The target was the bacterial bleomycin resistance protein.

Target sequence: MTQFLCAEPQLYVQDLDRALHFYTVQLGFSAAFVYGEPPFYTQVVRGGARLNLRHEDEPVIEPTRRERESLITATIALDDADALYAEYTAAGVPFAQALREEPWGARTFLVRDPDGNLLLFAGAGRS

Starting nanobody, numbered sequentially along the chain: DVQLQASGGGSVQAGGSLRLSCVASQNISSFYVMGWYRQVPGSQRERVALISKEGTGYAGSVEGRFTISRDNAKNSIYLQMNNLKPEDSAVYYCRAFGKRSYWGQGTQVTVSS

Folding the sequences together gives this model.
């Protein structure tokens, strides 16, 4: 029987060095590999979260629409959204949405990467 | 292949300072990210401080106390550790990320209360 192990979102970036800095130095992910000559593809990992970063010269989603409609690129599930929010605040991470409680009880915040990708970080509600 | 040599560990009293050094066998300007991780027995290695050409970043537990720096001419990175606490006691590892990860041998830091 085939078991599903995970899904790996693919994010598009215009500058791989800048993206690697953001995801590793600021967001605390670890870079797993770089592929291509010249490099065009990398993976960053933190715990069970895996993100693939692919270089493109042009935006793949219309930038004005992405911002206007808050088109989420990926949701990252957390055991403790409040702790991570404090870490990212101290690191000067640019939030598109500050930490809030959703009607269904989740604690969420949005991070915007340098290419406009929107990452929704979501943890269980506080007791 | 790439060799990373970490040094500068030792024993200090709480509130003291240490400076770790990591020397690479090749030009460090070729790495995307370099930095320091630490590990206590029974735990995973945890990020302490990272540096790239774009800047630096720190784990929250060391922010304001530790400073990472780079000297391209000496192919070295450094970790200045100030106001050390017993919970900073660990083996510290240097890492460089290029086409893959390269790890140095650890250097022990022990902080007595």
């Amino acid at each position: 029987m085939t078991q599903f192990l995970c899904a790996e979102p693919q994010l598009y970036v215009q500058d791989l060095d800048r993206a690697l800095h953001f995801y590793t130095v600021q967001l605390g992910f670890s870079a797993a590999f770089v592929y291509g000559e010249p490099p065009f593809y990398t993976q960053v990992v933190r715990g069970g979260a895996r993100l693939n970063l692919r270089h493109e010269d042009e935006p793949v989603i219309e930038p004005t629409r992405r911002e206007r409609e808050s088109l989420i690129t990926a949701t990252i599930a957390l055991d403790d959204a409040d702790a991570l929010y404090a870490e990212y605040t101290a690191a000067g991470v640019p939030f598109a949405q500050a930490l809030r409680e959703e009607p269904w009880g989740a604690r969420t915040f949005l991070v915007r990467d340098p290419d406009g990708n929107l990452l929704l970080f979501a943890g269980a509600g506080r007791s | 292949d790439v060799q990373l040599q970490a040094s500068g560990g030792g024993s200090v009293q709480a509130g003291g300072s240490l400076r770790l050094s990591c020397v690479a066998s090749q030009n460090i300007s070729s790495f995307y990210v370099m930095g320091w991780y630490r590990q206590v027995p029974g735990s995973q290695r945890e990020r302490v401080a990272l540096i790239s050409k774009e800047g630096t970043g720190y784990a929250g537990s060391v922010e304001g106390r530790f400073t990472i720096s780079r000297d391209n001419a000496k192919n070295s990175i450094y970790l200045q550790m100030n106001n050390l606490k017993p919970e900073d006691s660990a083996v510290y590892y240097c890492r460089a990320f290029g086409k893959r990860s390269y790890w140095g041998q650890g250097t022990q830091v022990t902080v007595s209360s």

All structures and binding outcomes here were predicted from modelled interfaces, not measured.

Carrying G55Y and G57V, the nanobody was predicted to bind far more weakly than the starting design, which remained the incumbent. These CDR2 glycines had only grazed the target's helical His21 and Val25, respectively, and the variant could not be placed reliably. Larger side chains may have crowded the helix or restricted the loop's backbone.

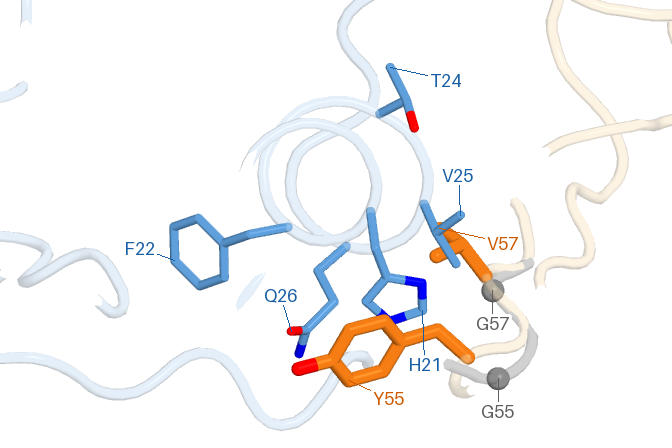
G55Y and G57V overlaid on the earlier pose near target His21 and Val25, with old side chains gray, new ones orange and target residues blue. In every panel, a dashed line is a polar contact in that particular model; the text goes by what most predictions agree on, which may be fewer bonds.

In the model, Y32F with V33L left the binder much less sticky toward the target. In CDR1, Tyr32 had rested against the target's Asp17, Leu20 and Val34, while Val33 lay at the edge of target Thr24 and Val25. No dependable complex emerged, so the lost hydroxyl and the larger aliphatic side chain could not be assessed separately.

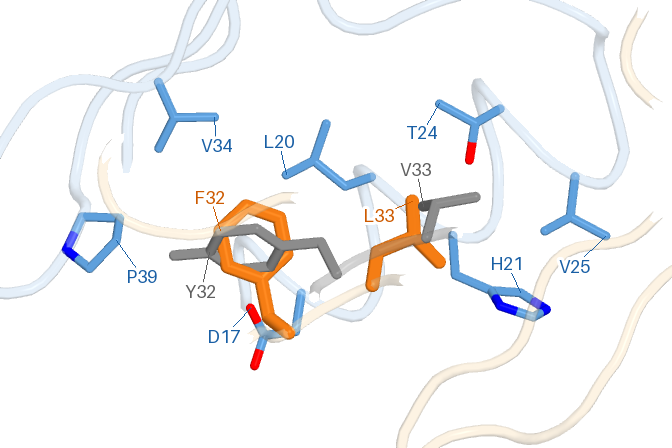
Y32F and V33L with target Asp17, Leu20, Thr24, Val25 and Val34.

The K99R variant was a stronger predicted binder and became the incumbent. Lys99 in CDR3 had formed a salt bridge with the target's Glu37. Arginine kept it, hydrogen-bonded to the backbone of target Gly36, and paired its own backbone with that of target Val34. The longer reach and additional donors of the guanidinium group probably helped secure the loop along this strand.

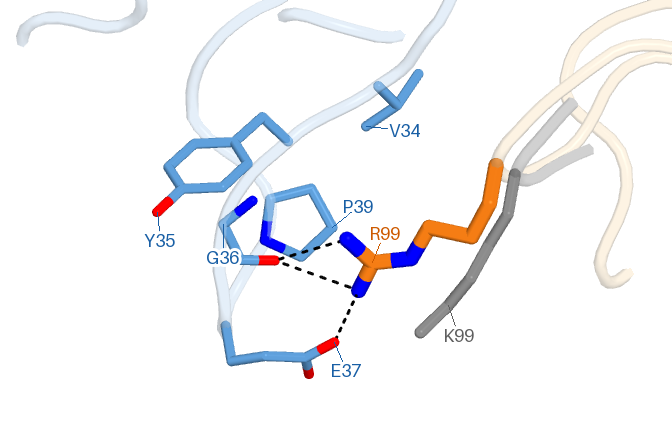
K99R beside target Val34, Gly36 and Glu37.

For Y32E with V33I, the computed verdict was strongly unfavorable. The binder's Tyr32 had covered target Asp17, Leu20 and Val34, and the variant had no credible pose. Glutamate would have brought a negative charge near Asp17 and removed an aromatic surface, a plausible mismatch, although the added bulk at binder position 33 may also have contributed.

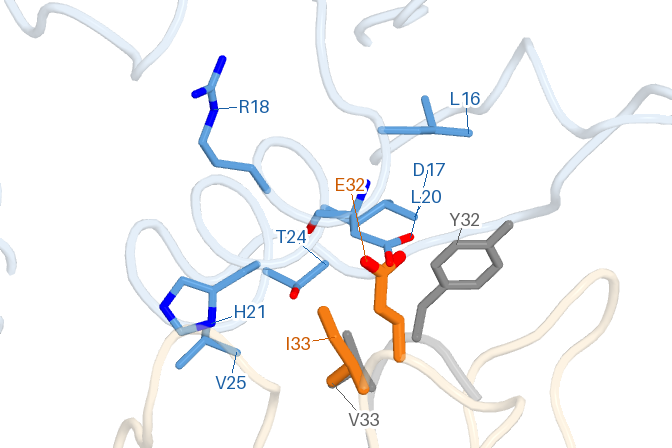
Y32E and V33I overlaid on the earlier pose near target Asp17, Leu20, Thr24 and Val25.

Checked in silico, E54Y with R100K looked like a large upgrade, and both changes entered the incumbent. Glu54 in CDR2 had lain against the target's His21, whereas tyrosine extended across Asp17, Arg18 and His21. In CDR3, Lys100 merely brushed target Ala32, as arginine had. The contacts suggested a benefit from covering more helix and removing an acid near Asp17, but the two changes were not separated.

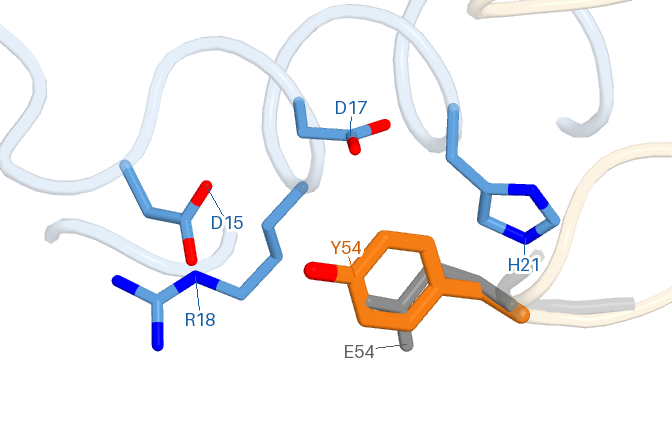
E54Y with target Asp15, Asp17, Arg18 and His21.

With R99L, the binder was expected to be far weaker than the incumbent. Leucine kept only a marginal contact with target Val34, losing the backbone pairing there, the hydrogen bond to Gly36 and the salt bridge to Glu37. A nonpolar side chain could not replace arginine's polar interactions, and their loss may have loosened the neighboring backbone.

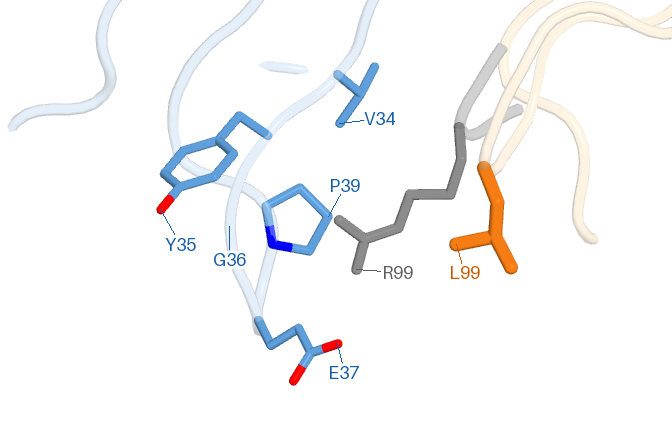
R99L beside target Val34, Gly36 and Glu37.

S52D made the binder neither more nor less sticky in the model and was not retained. Like the CDR2 serine, aspartate hydrogen-bonded to and rested against the target's His21, and it also reached Val25. Elsewhere, binder Arg47 gained contact with target Gly28, and binder Arg99 packed against target Val34. These additions brought no evident benefit, suggesting that either small hydrogen-bonding residue sufficed.

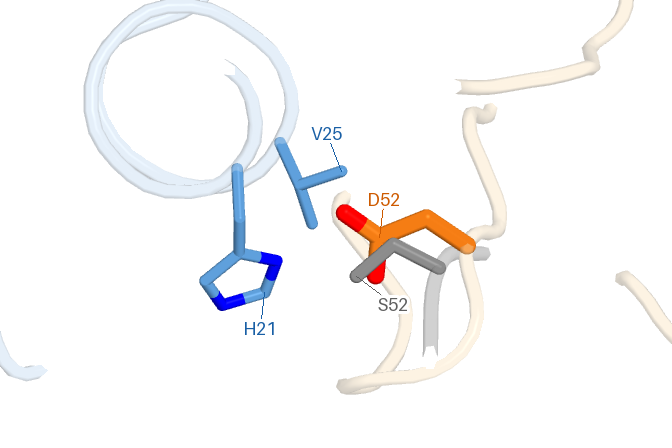
S52D with target His21 and Val25.

The variant combining R99M and S101G was a much weaker predicted binder than the incumbent, and its position on the target was unresolved. Methionine lacked the charge and side-chain donors that Arg99 had offered target Glu37 and Gly36, consistent with the leucine result. Ser101 had only skimmed target Ala31, but glycine could also have made CDR3 more flexible.

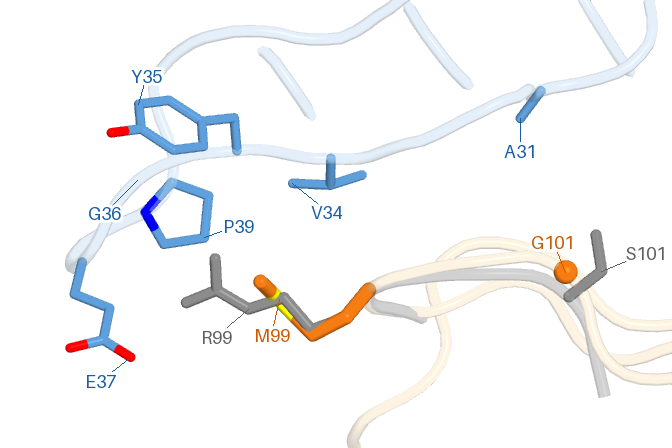
R99M and S101G near target Ala31, Val34, Gly36 and Glu37.

The modelled verdict on Y32N was strongly unfavorable. Asparagine hydrogen-bonded to target Asp17 and still met Leu20, but no longer reached Val34. Binder Phe97 lost target Leu20 while gaining Ser30, and binder Arg95 lost its bond to the target's Ala31 backbone. A new hydrogen bond from binder Tyr54 to target Asp15 and the loss of a like-charge approach between binder Arg47 and target Arg46 did not compensate. The tyrosine ring appeared to support packing beyond its own contacts.

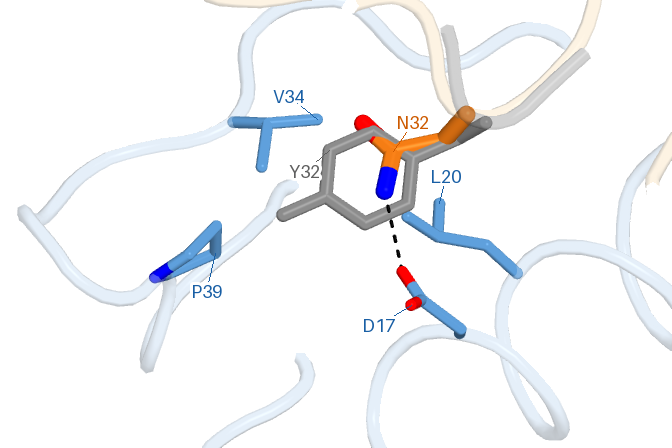
Y32N with target Asp17, Leu20 and Val34.

Evaluated computationally, F97Y looked like a downgrade. Phe97 in CDR3 had nestled against the target's Leu20 and the stretch from Ala31 to Val34. Tyrosine kept Ala31 but otherwise shifted to Thr24 and Ser30, and binder Arg95 lost its bond to the Ala31 backbone. Binder Lys53 and Tyr54 gained contacts with target Asp17 and Asp15, respectively, without offsetting this. The hydroxyl probably fitted poorly in this largely nonpolar site.

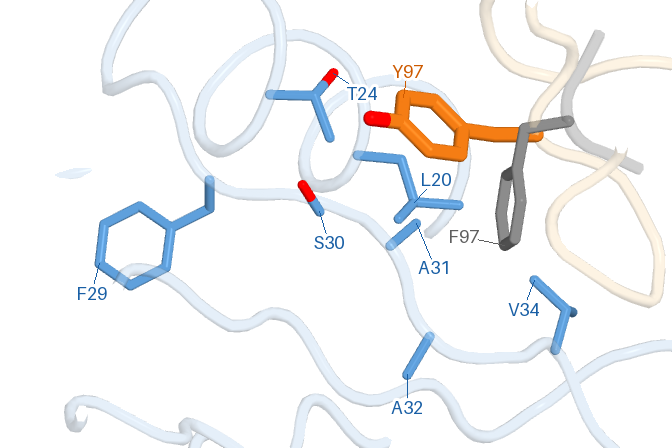
F97Y among target Leu20, Thr24, Ser30, Ala31, Ala32 and Val34.

Carrying L50I and R99S, the binder was predicted to be far weaker than the incumbent, with no trustworthy binding geometry. Leu50 in CDR2 had sat against the target's Thr24 and Val25, where isoleucine's branching might have fitted differently. Serine was short and uncharged, so it could not reproduce Arg99's salt bridge to target Glu37. Either change could have accounted for the result.

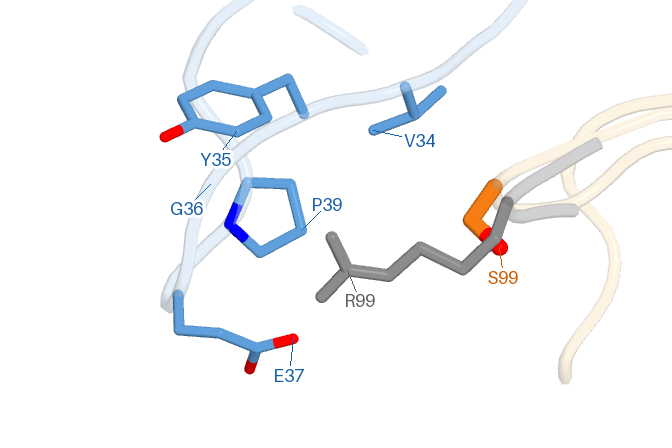
R99S overlaid on the earlier pose near target Val34, Gly36 and Glu37.

Together, T56S and F97L rendered the modelled binder stickier, and both were carried into the incumbent. Leu97 retained target Leu20, Ala31, Ala32 and Phe33 but gave up Val34. Ser56 in CDR2 stayed peripheral, lightly touching target His21 as well as Val25. Binder Ser101 gained a backbone hydrogen bond with target Ala32, while binder Arg95 lost its bond to target Ser30. A smaller hydrophobic residue may have let CDR3 settle closer, although neither change was tested alone.

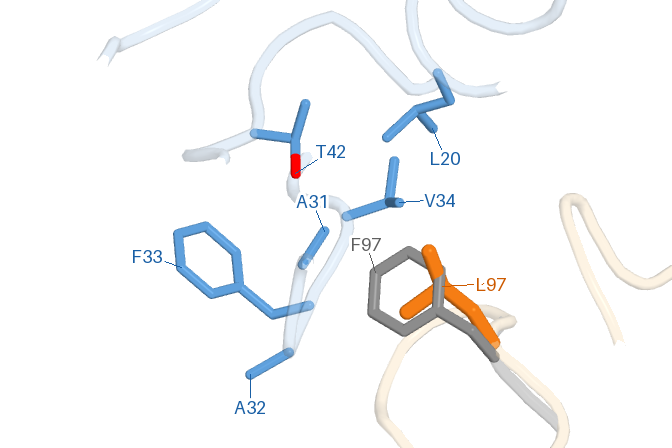
F97L among target Leu20, Ala31, Ala32, Phe33 and Val34.

The Y32F and R95P variant was a far weaker computed binder than the incumbent. Phe32 preserved tyrosine's contacts and added target Pro39. Proline, however, made no lasting contact where CDR3 Arg95 had hydrogen-bonded to the target's Ala31 backbone, and binder Leu97 and Ser101 lost their packing and backbone bond, respectively, with target Ala32. This suggested that proline disturbed CDR3, though a cost from Y32F was not excluded.

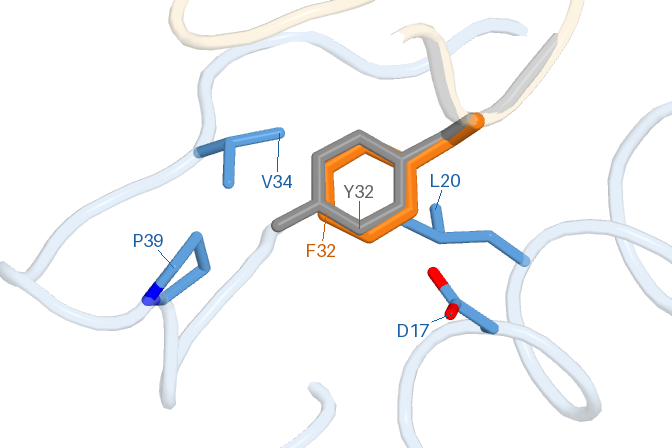
Y32F with target Asp17, Leu20, Val34 and Pro39.

For L50E with G57N, the predicted verdict was again strongly unfavorable, and no convincing pose was found. Glutamate would have put a charge where the binder's Leu50 met target Thr24 and Val25, probably a poor trade for nonpolar packing. Asparagine also replaced the flexible glycine near Val25, so the cause remained ambiguous.

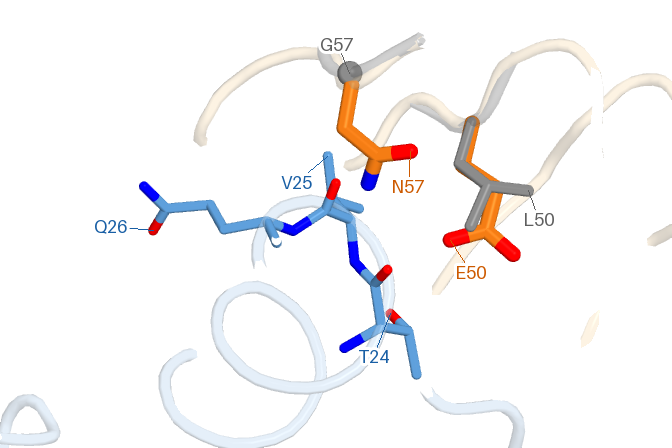
L50E and G57N overlaid on the earlier pose near target Thr24, Val25 and Gln26.

In silico, Y54S amounted to a large downgrade. Serine retained the target's His21 but lost Asp17 and Arg18, and a new contact between binder Arg47 and target Gly28 did not make up the difference. This single change isolated the value of Tyr54, probably its broad coverage of the helix, which neither serine nor the original glutamate had provided.

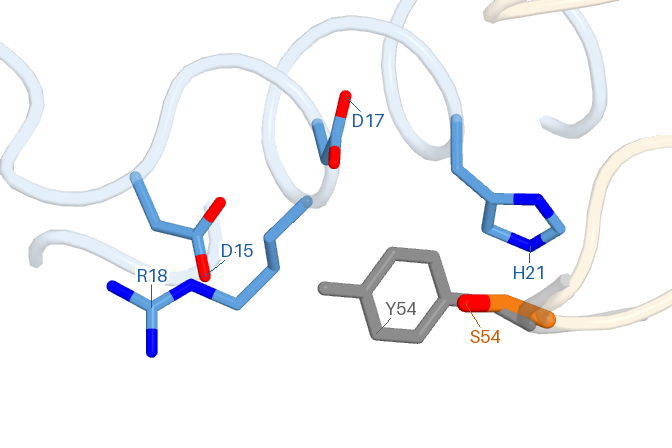
Y54S with target Asp15, Asp17, Arg18 and His21.

With L50F alone, the binder was expected to be much weaker than the incumbent. Leucine's contacts with target Thr24 and Val25 gave way to a complex that could not be modelled with confidence. Because phenylalanine was also hydrophobic, the site appeared to select for size and shape, in keeping with the earlier paired changes to isoleucine and glutamate.

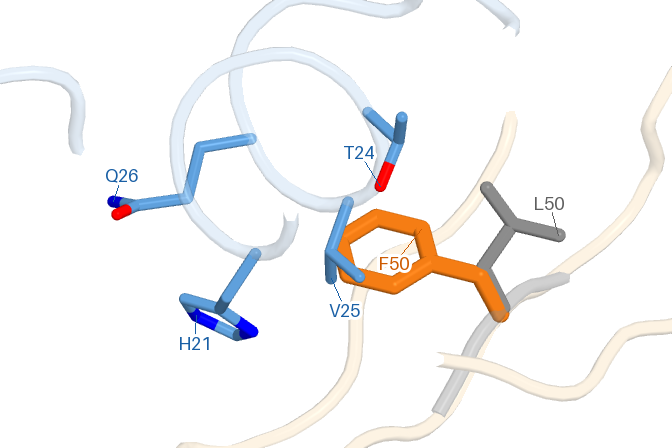
L50F overlaid on the earlier pose near target His21, Thr24 and Val25.

V33I with S52H left the binder far less sticky in the prediction, and its placement was uncertain. Binder Val33 had lain just within reach of target Leu20, Thr24 and Val25, while Ser52 had hydrogen-bonded to target His21. Both replacements added volume against the helix. Crowding was a reasonable inference, since the smaller aspartate had been tolerated at position 52, but it could not be assigned to either change.

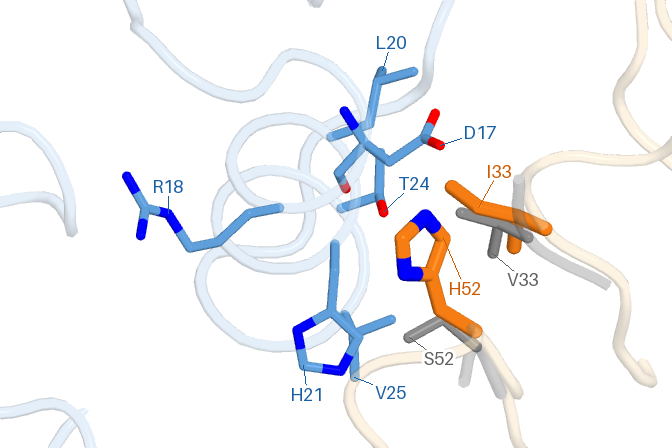
S52H and V33I near target Leu20, His21, Thr24 and Val25.

The variant pairing Y54S with G98L was a far weaker predicted binder than the incumbent. Ser54 again kept only target His21, and binder Arg47 again reached target Gly28. In CDR3, Gly98 had skirted the target's Phe33 and Val34, while leucine grazed only Val34. Y54S alone had already caused a large loss, so G98L provided no rescue and its own effect was unclear.

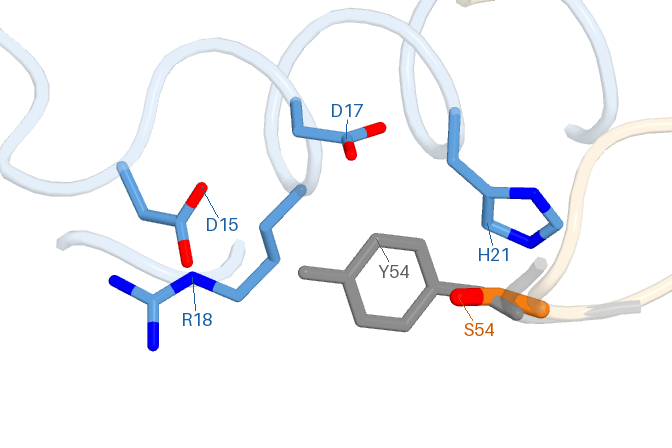
Y54S near target Asp17, Arg18 and His21.

The best design overall carried E54Y, T56S, F97L, K99R and R100K. It had a confidently modelled interface and was predicted to bind far better than the starting nanobody.

Final sequence: DVQLQASGGGSVQAGGSLRLSCVASQNISSFYVMGWYRQVPGSQRERVALISKYGSGYAGSVEGRFTISRDNAKNSIYLQMNNLKPEDSAVYYCRALGRKSYWGQGTQVTVSS

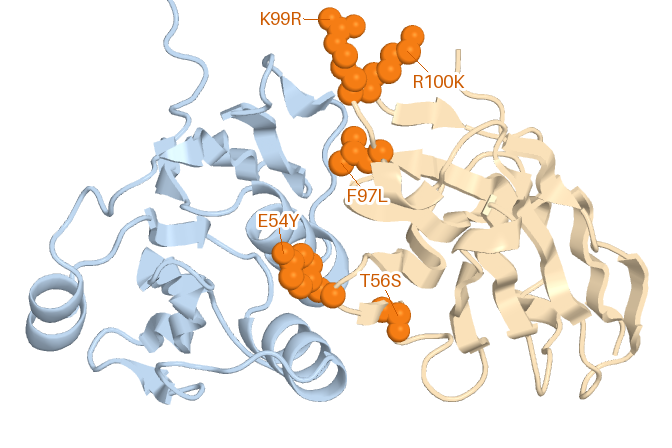
The final complex, with the target pale blue, the binder pale orange and the side chains that differ from the start shown as orange spheres.

Along the target helix from Asp17 to Val25, the predictions favored broad aromatic coverage combined with closely fitting smaller residues. Binder Tyr32 linked target Asp17 and Leu20 to Val34, and binder Tyr54 spanned target Asp17, Arg18 and His21. Position 50 suited leucine against Thr24 and Val25, and position 52 suited serine or aspartate bonded to His21. Binder Lys53 and framework Arg47 formed salt bridges with target Asp17 and Glu87, respectively, although neither was varied.

Along the target segment from Ala31 to Glu37, the predictions favored a nonpolar leucine or phenylalanine at binder position 97, surrounded by hydrogen bonds to the target backbone: Arg95 to Ala31, Ser101 to Ala32 and Arg99 to Val34. Arginine was the preferred residue tried at position 99, although its bonds to Gly36 and Glu37 were not evident in the final model.

The predictions argued against small polar residues at binder positions 32 and 54, phenylalanine at 50, tyrosine at 97 and loss of the positive charge at 99. Proline at 95 and added bulk at 33, 55 or 57 also warranted caution, though these were tested only in pairs. Overall, the models favored preserving ring packing, a close fit and backbone hydrogen bonds over simply adding contacts.